# Designing a minibinder against an acyl-CoA thioesterase

The target is an acyl-CoA thioesterase from Gammaproteobacteria, possibly just one domain of it.

Target sequence: QMYLAGTAMASKIAGGRIATVAIDRMAFMVPVAVGAQLSFYTQTLEVGRSSIRMLVEVWSDDPLSSEWRKVTEAVFVFVAIDGSGRTRPVPPRRG

The site centres on the target's strand residues A19 to F28, flanked by helical M2 and Y3, strand residues F76 and V79, and loop residues including R17 and I81. The binder has 64 residues and three helices.

Starting binder: ENFIENLIKEMIKGLKQLNKDNRREMIKKQFKDLERMMKSANPKNRKMAAYFKARYKEAVKEIQ

The two are predicted to dock like this:
């Protein structure tokens, strides 16, 4: 699922626990055929002090044609949290 | 629809981990974003946003 792909990447960026707090944008574009394969792509859009905005795209192929089309995209907002559930800063990334 | 329900459940779990002031601010921002999405030029996305907003409104009542 697109949510799980987003949480895995966001947790890596945050260096630990995250919480999902909002969806900035979500769009459904085309339906998914039964039996179609799905590919999930994530792109970090913004890293704030404690927040991460992540674009997640879902692409599907047609088993008969092998064409890939984007079927859904969403922007998830996560926050980094500590063990008590309080927000904490996202660690600096290199670059 | 099942995807949206599961997503809302995860968002509620996340909101519960915030202090009450941050939680209320996030909820306010989420409603603003959903209302903006209901103005989308795409009718399919407007319907999705309306459904999302209705279900989200019910779900946040339990944590306010």
């Amino acid at each position: 699922q697109m949510y799980l792909a987003g949480t895995a990447m966001a947790s890596k960026i945050a260096g630990g626990r995250i919480a999902t707090v909002a969806i900035d944008r979500m769009a459904f574009m085309v339906p998914v055929a039964v039996g179609a394969q799905l590919s999930f792509y994530t792109q970090t859009l913004e890293v704030g002090r404690s927040s991460i905005r992540m674009l997640v795209e879902v692409w599907s192929d047609d088993p008969l044609s092998s064409e890939w089309r984007k079927v859904t995209e969403a922007v998830f907002v996560f926050v980094a949290i500590d063990g008590s559930g309080r927000t904490r800063p996202v660690p600096p990334r290199r670059g | 629809e099942n995807f949206i329900e599961n997503l809302i459940k995860e968002m509620i779990k996340g909101l519960k981990q915030l202090n009450k002031d941050n939680r209320r601010e996030m909820i306010k921002k989420q409603f603003k974003d959903l209302e903006r999405m209901m103005k989308s030029a795409n009718p399919k996305n407007r319907k999705m946003a309306a459904y999302f907003k209705a279900r989200y409104k019910e779900a946040v009542k339990e944590i306010q």

All structures and effects come from a model's prediction of the interface, not from measurement. Each variant is made from the best design so far, the incumbent, and compared with it. Residues are the binder's unless assigned to the target.

## Variant 1

Problem: What does F52M, in helix 3, do?

Solution: It is predicted to strengthen binding and is carried forward. F52 rests against target I23, whereas M52 only grazes target M26, and M11 gains contact with target V21. A flexible side chain may let the helices settle better.

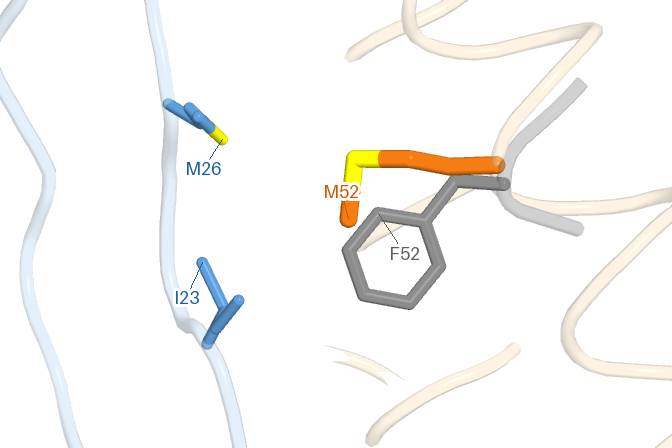
F52M beside target I23 and M26, with the old side chain gray, the new one orange and target residues blue. Throughout, dashed lines are the polar contacts of just the one model drawn; some don't hold up in repeat predictions, and the text doesn't count them.

## Variant 2

Problem: How does M48W, in helix 3, fare?

Solution: It underperforms in silico and is dropped. Both side chains lie against target M26 and F28, so the contacts do not explain the loss. Tryptophan may simply be too bulky.

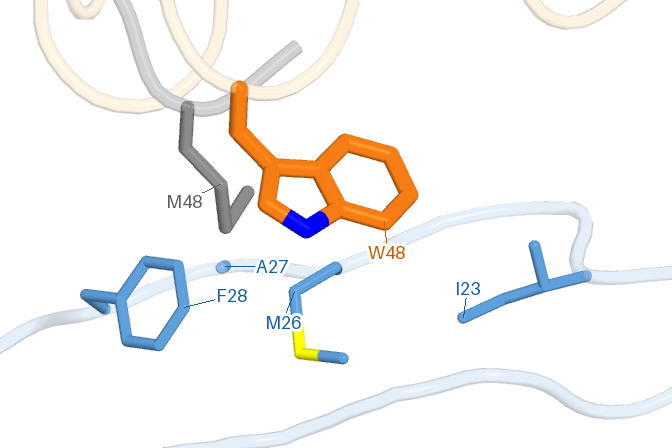
M48W with target I23, M26, A27 and F28.

## Variant 3

Problem: What follows from L7I in helix 1 with N45A in helix 3?

Solution: The model expects weaker binding, so the incumbent stays. I7 keeps leucine's contact with target I23 but loses target F76. A45 gives up asparagine's contact with target A27 and its hydrogen bond to the target's F28 backbone. Either loss could be responsible.

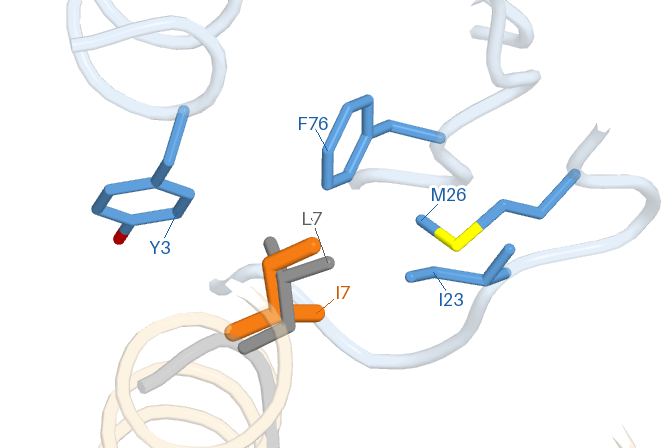
L7I with target Y3, I23, M26 and F76.

## Variant 4

Problem: What is the effect of M11S and G14V, both in helix 1?

Solution: The variant is far less likely to bind, by the model, and is discarded. It cannot be placed reliably. In the incumbent, M11 covers target V21, A22 and I23, while G14 skims target A19 to V21. Serine may leave a hollow, valine may crowd the strand, or both.

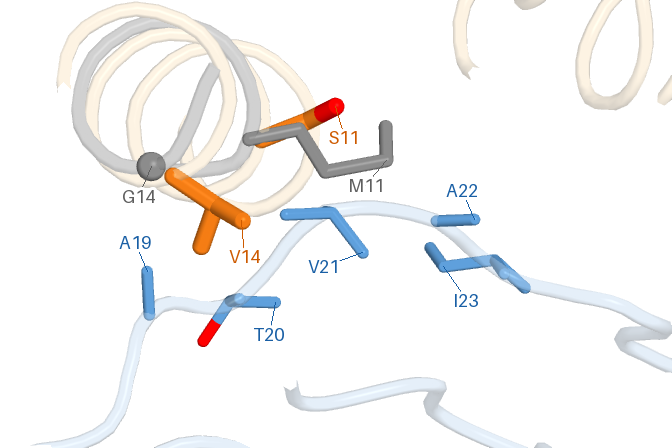
M11S and G14V laid onto the earlier design's pose, with target A19 to I23.

## Variant 5

Problem: How do Q17E in helix 1 and Q30T in helix 2 perform?

Solution: They are predicted to be harmful together and are not kept. The pose becomes uncertain. Q17 has only glancing contacts around target R17 and I81, but Q30 touches target A22 and hydrogen-bonds to the target's I23 backbone. Threonine may be too short for that bond.

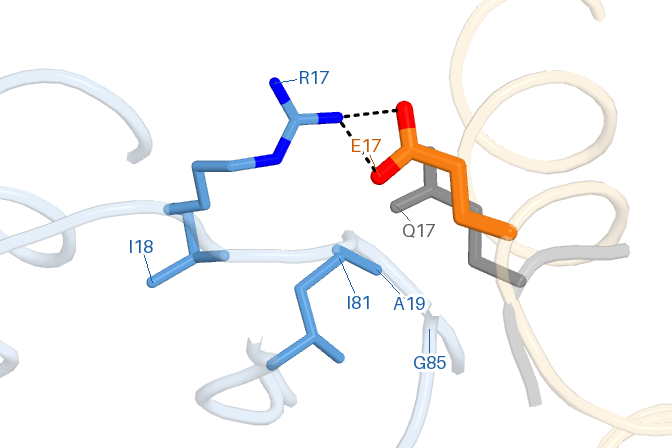
Q17E with target R17, I18, A19, I81 and G85.

## Variant 6

Problem: What does N45V do in helix 3?

Solution: Predicted binding weakens greatly, and N45 stays. The model finds no dependable placement. Valine, like alanine earlier, cannot replace asparagine's hydrogen bond to the target's F28 backbone, which suggests that this bond anchors helix 3.

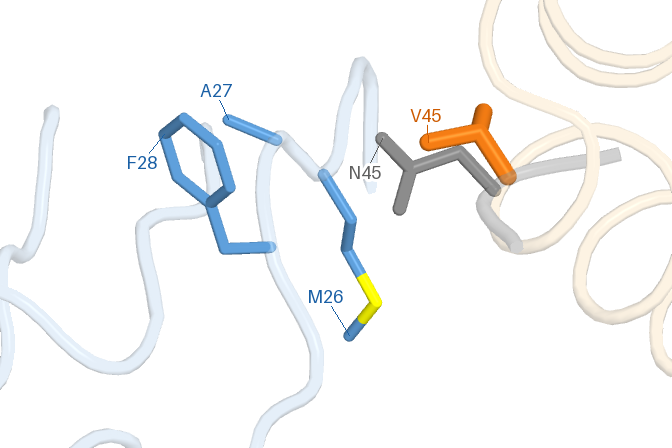
N45V with target M26, A27 and F28.

## Variant 7

Problem: What comes of G14D in helix 1 with N42L in a loop?

Solution: The pair badly underperforms in silico and is dropped. No trustworthy pose emerges. N42 merely brushes target F28 in the incumbent, and G14 lies near target A19 to V21. Both replacements of G14 accompany large losses, hinting at limited room, though neither is tested alone.

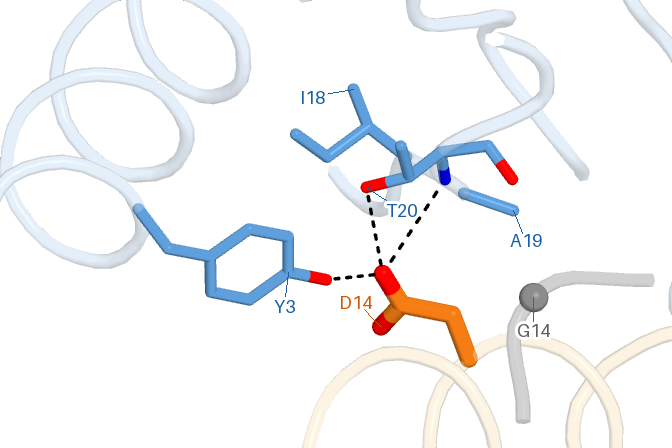
G14D with target Y3, I18, A19 and T20.

## Variant 8

Problem: How do N22D and D33N, both in helix 2, affect the design?

Solution: The variant is predicted to bind more tightly and becomes the incumbent. D33 sits close to the like charge of target D24, whereas neutral N33 hydrogen-bonds to it. D22 loses a faint contact with target T87. Relieved repulsion is the likelier explanation, though the changes are not separated.

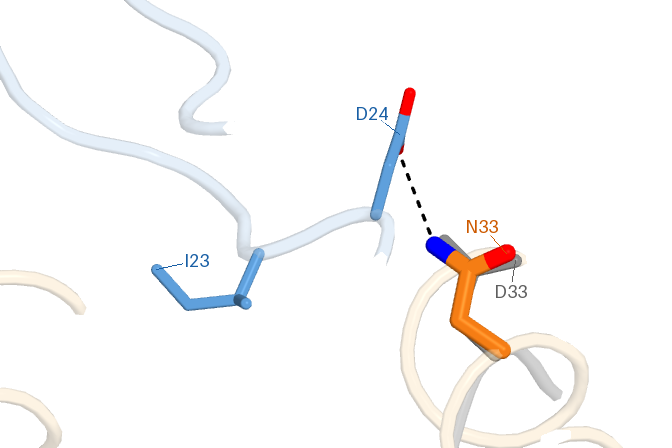
D33N with target I23 and D24.

## Variant 9

Problem: What happens with F3S and L15A in helix 1?

Solution: Binding is predicted to weaken, and both are dropped. F3 lies against target M2 and M26, and L15 lightly touches target T20 and V21. Neither small replacement holds a contact, so lost hydrophobic coverage is a plausible cause.

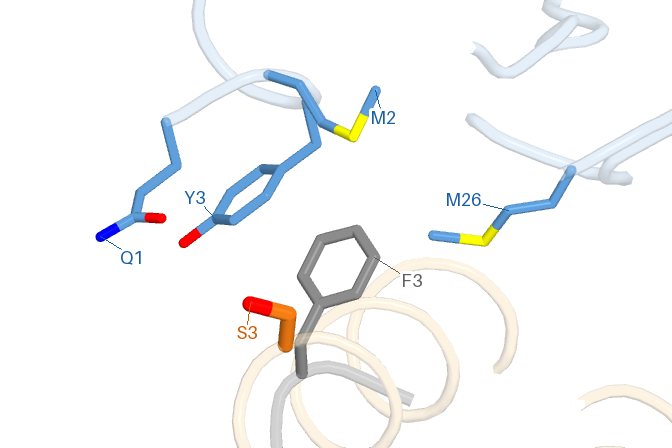
F3S with target Q1, M2, Y3 and M26.

## Variant 10

Problem: What is the result of M52R in helix 3?

Solution: It is predicted to be very harmful, so M52 remains. R52 grazes target I23 and M26, while N45 loses its backbone hydrogen bond and M48 loses target M26. A charge beside this hydrophobic patch probably unsettles helix 3.

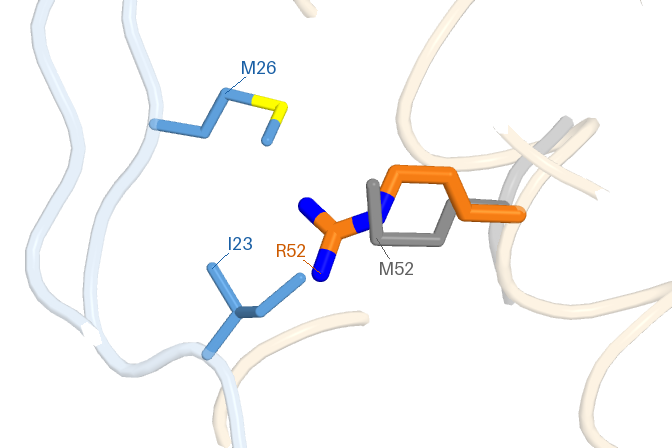
M52R with target I23 and M26.

## Variant 11

Problem: How do E10Q in helix 1 and M48N in helix 3 fare?

Solution: The variant outperforms the incumbent in silico and replaces it. Q10 still touches target Y3 but loses glutamate's hydrogen bond; N48 keeps target F28 but releases target M26.

Elsewhere, R36 gains a salt bridge with target D24, Q17 hydrogen-bonds to target R17, and M52 settles onto target M26. These gains may outweigh the losses, which include N33's hydrogen bond and F3's contact with target M26.

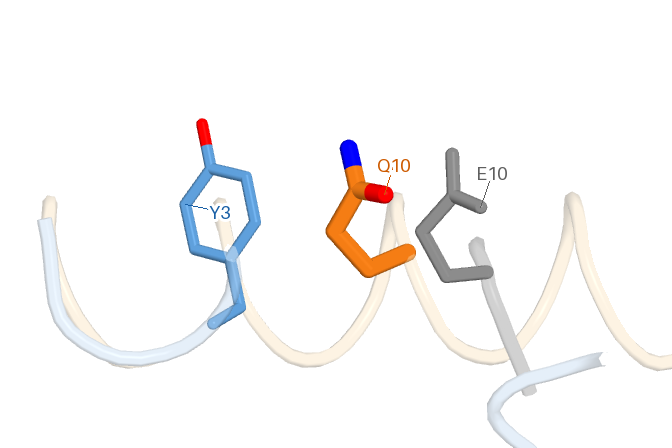
E10Q with target Y3.

## Variant 12

Problem: What do M26H and L34Y do in helix 2?

Solution: They make binding less likely, by the model, and are not retained. H26 touches target V21 as methionine does, and position 34 has no lasting target contact either way. The harm may be indirect, since M11 loses target V21 and M52 loses target I23.

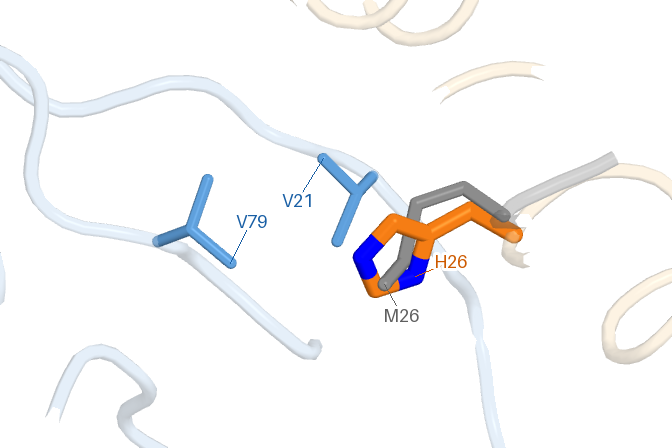
M26H with target V21 and V79.

## Variant 13

Problem: What happens when Q17E in helix 1 is paired with M26H in helix 2?

Solution: Tighter binding is predicted, and both are carried forward. E17 turns a hydrogen bond with target R17 into a salt bridge and also leans on target I81. H26 keeps target V21. The charge pairing plausibly helps, and the result casts suspicion on these changes' earlier partners, Q30T and L34Y, although the background design also differs.

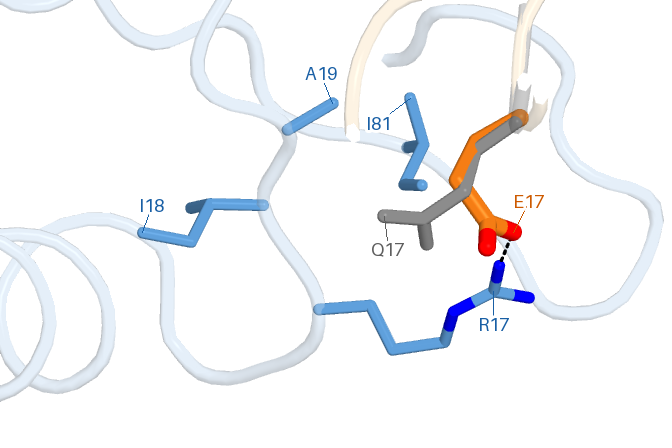
Q17E with target R17, I18, A19 and I81.

## Variant 14

Problem: What is the effect of E17S in helix 1 with N48H in helix 3?

Solution: The pair is predicted to weaken binding, so the incumbent stands. Short, neutral S17 loses the salt bridge to target R17 and only skims target I81. H48 touches target F28 as asparagine does, making the lost bridge the likelier cause.

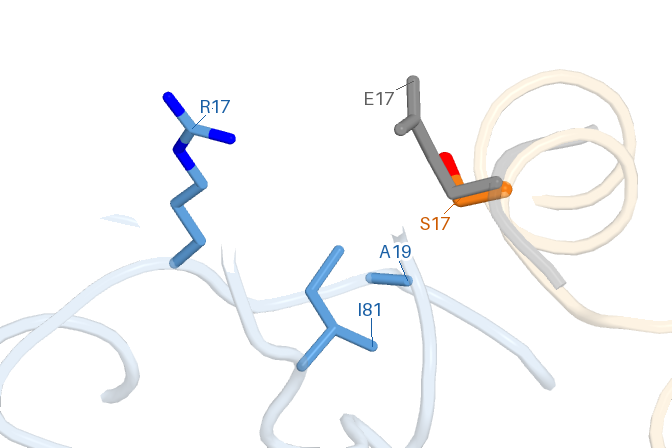
E17S with target R17, A19 and I81.

## Variant 15

Problem: How do Q10E in helix 1 and N33Y in helix 2 perform?

Solution: The variant is predicted to bind much more weakly and is discarded. E10 keeps target Y3 and adds target T20. Y33 makes firmer contacts than N33, lying on target D24 and R25 and hydrogen-bonding to the target's M26 backbone. However, R36 loses both its salt bridge and its backbone hydrogen bond with target D24, and M37 loses target R25. Tyrosine may displace more valuable neighbours, though Q10E could contribute.

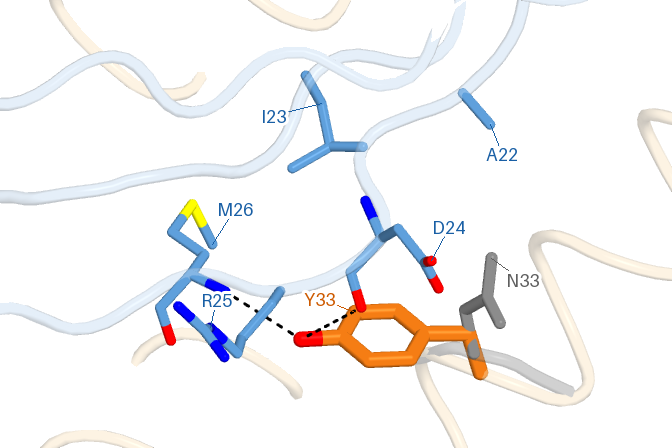
N33Y with target A22 to M26.

## Variant 16

Problem: What does L18E do in the loop after helix 1?

Solution: The model finds binding far less likely, and L18 stays. Leucine lightly touches target V21, V79, I81, G85 and T87; glutamate retains only the two valines. L7 also loses target I23, and K44 loses target F28. A charge in this mostly hydrophobic corner probably shifts the whole binder.

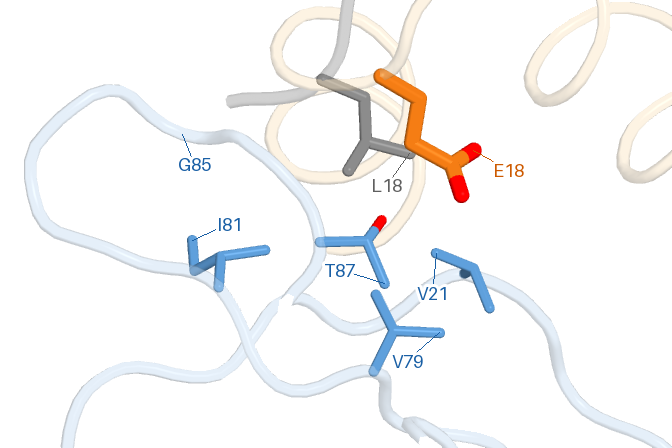
L18E with target V21, V79, I81, G85 and T87.

## What this target wants

The best design is variant 13, which carries E10Q, Q17E, N22D, M26H, D33N, M48N and F52M. It far outperforms the start in silico, with a confidently predicted interface.

Final binder: ENFIENLIKQMIKGLKELNKDDRREHIKKQFKNLERMMKSANPKNRKNAAYMKARYKEAVKEIQ

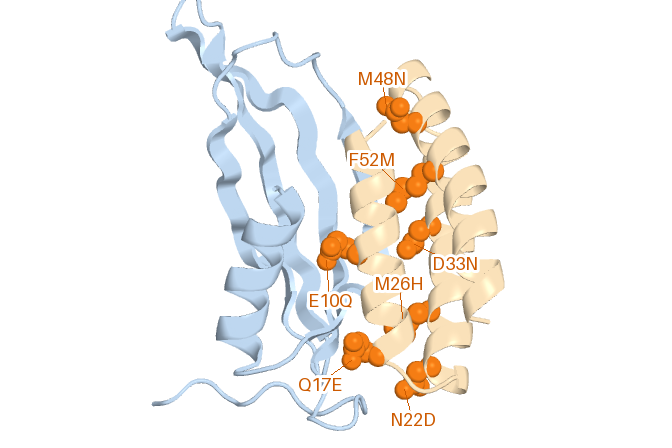
The final complex, target pale blue and binder pale orange, with side chains that differ from the start as orange spheres.

The predictions favor hydrophobic coverage of the target's strand and its surroundings: F3 on target M2, F28 and T72, L7 on target I23 and F76, M11 on target V21 to I23, and M52 on target I23 and M26.

They also favor amides long enough to hydrogen-bond to the target's backbone, Q30 at target I23 and N45 at target F28. Complementary charges flank this core, with E17 facing target R17 and R36 facing target D24, beside a modest, neutral residue at 33.

The clearest things to avoid, from single changes, are arginine at 52, glutamate at 18, valine at 45 and tryptophan at 48. Paired changes argue more tentatively against enlarging G14, shrinking F3, M11, E17 or Q30, and placing an acid or a large ring at 33.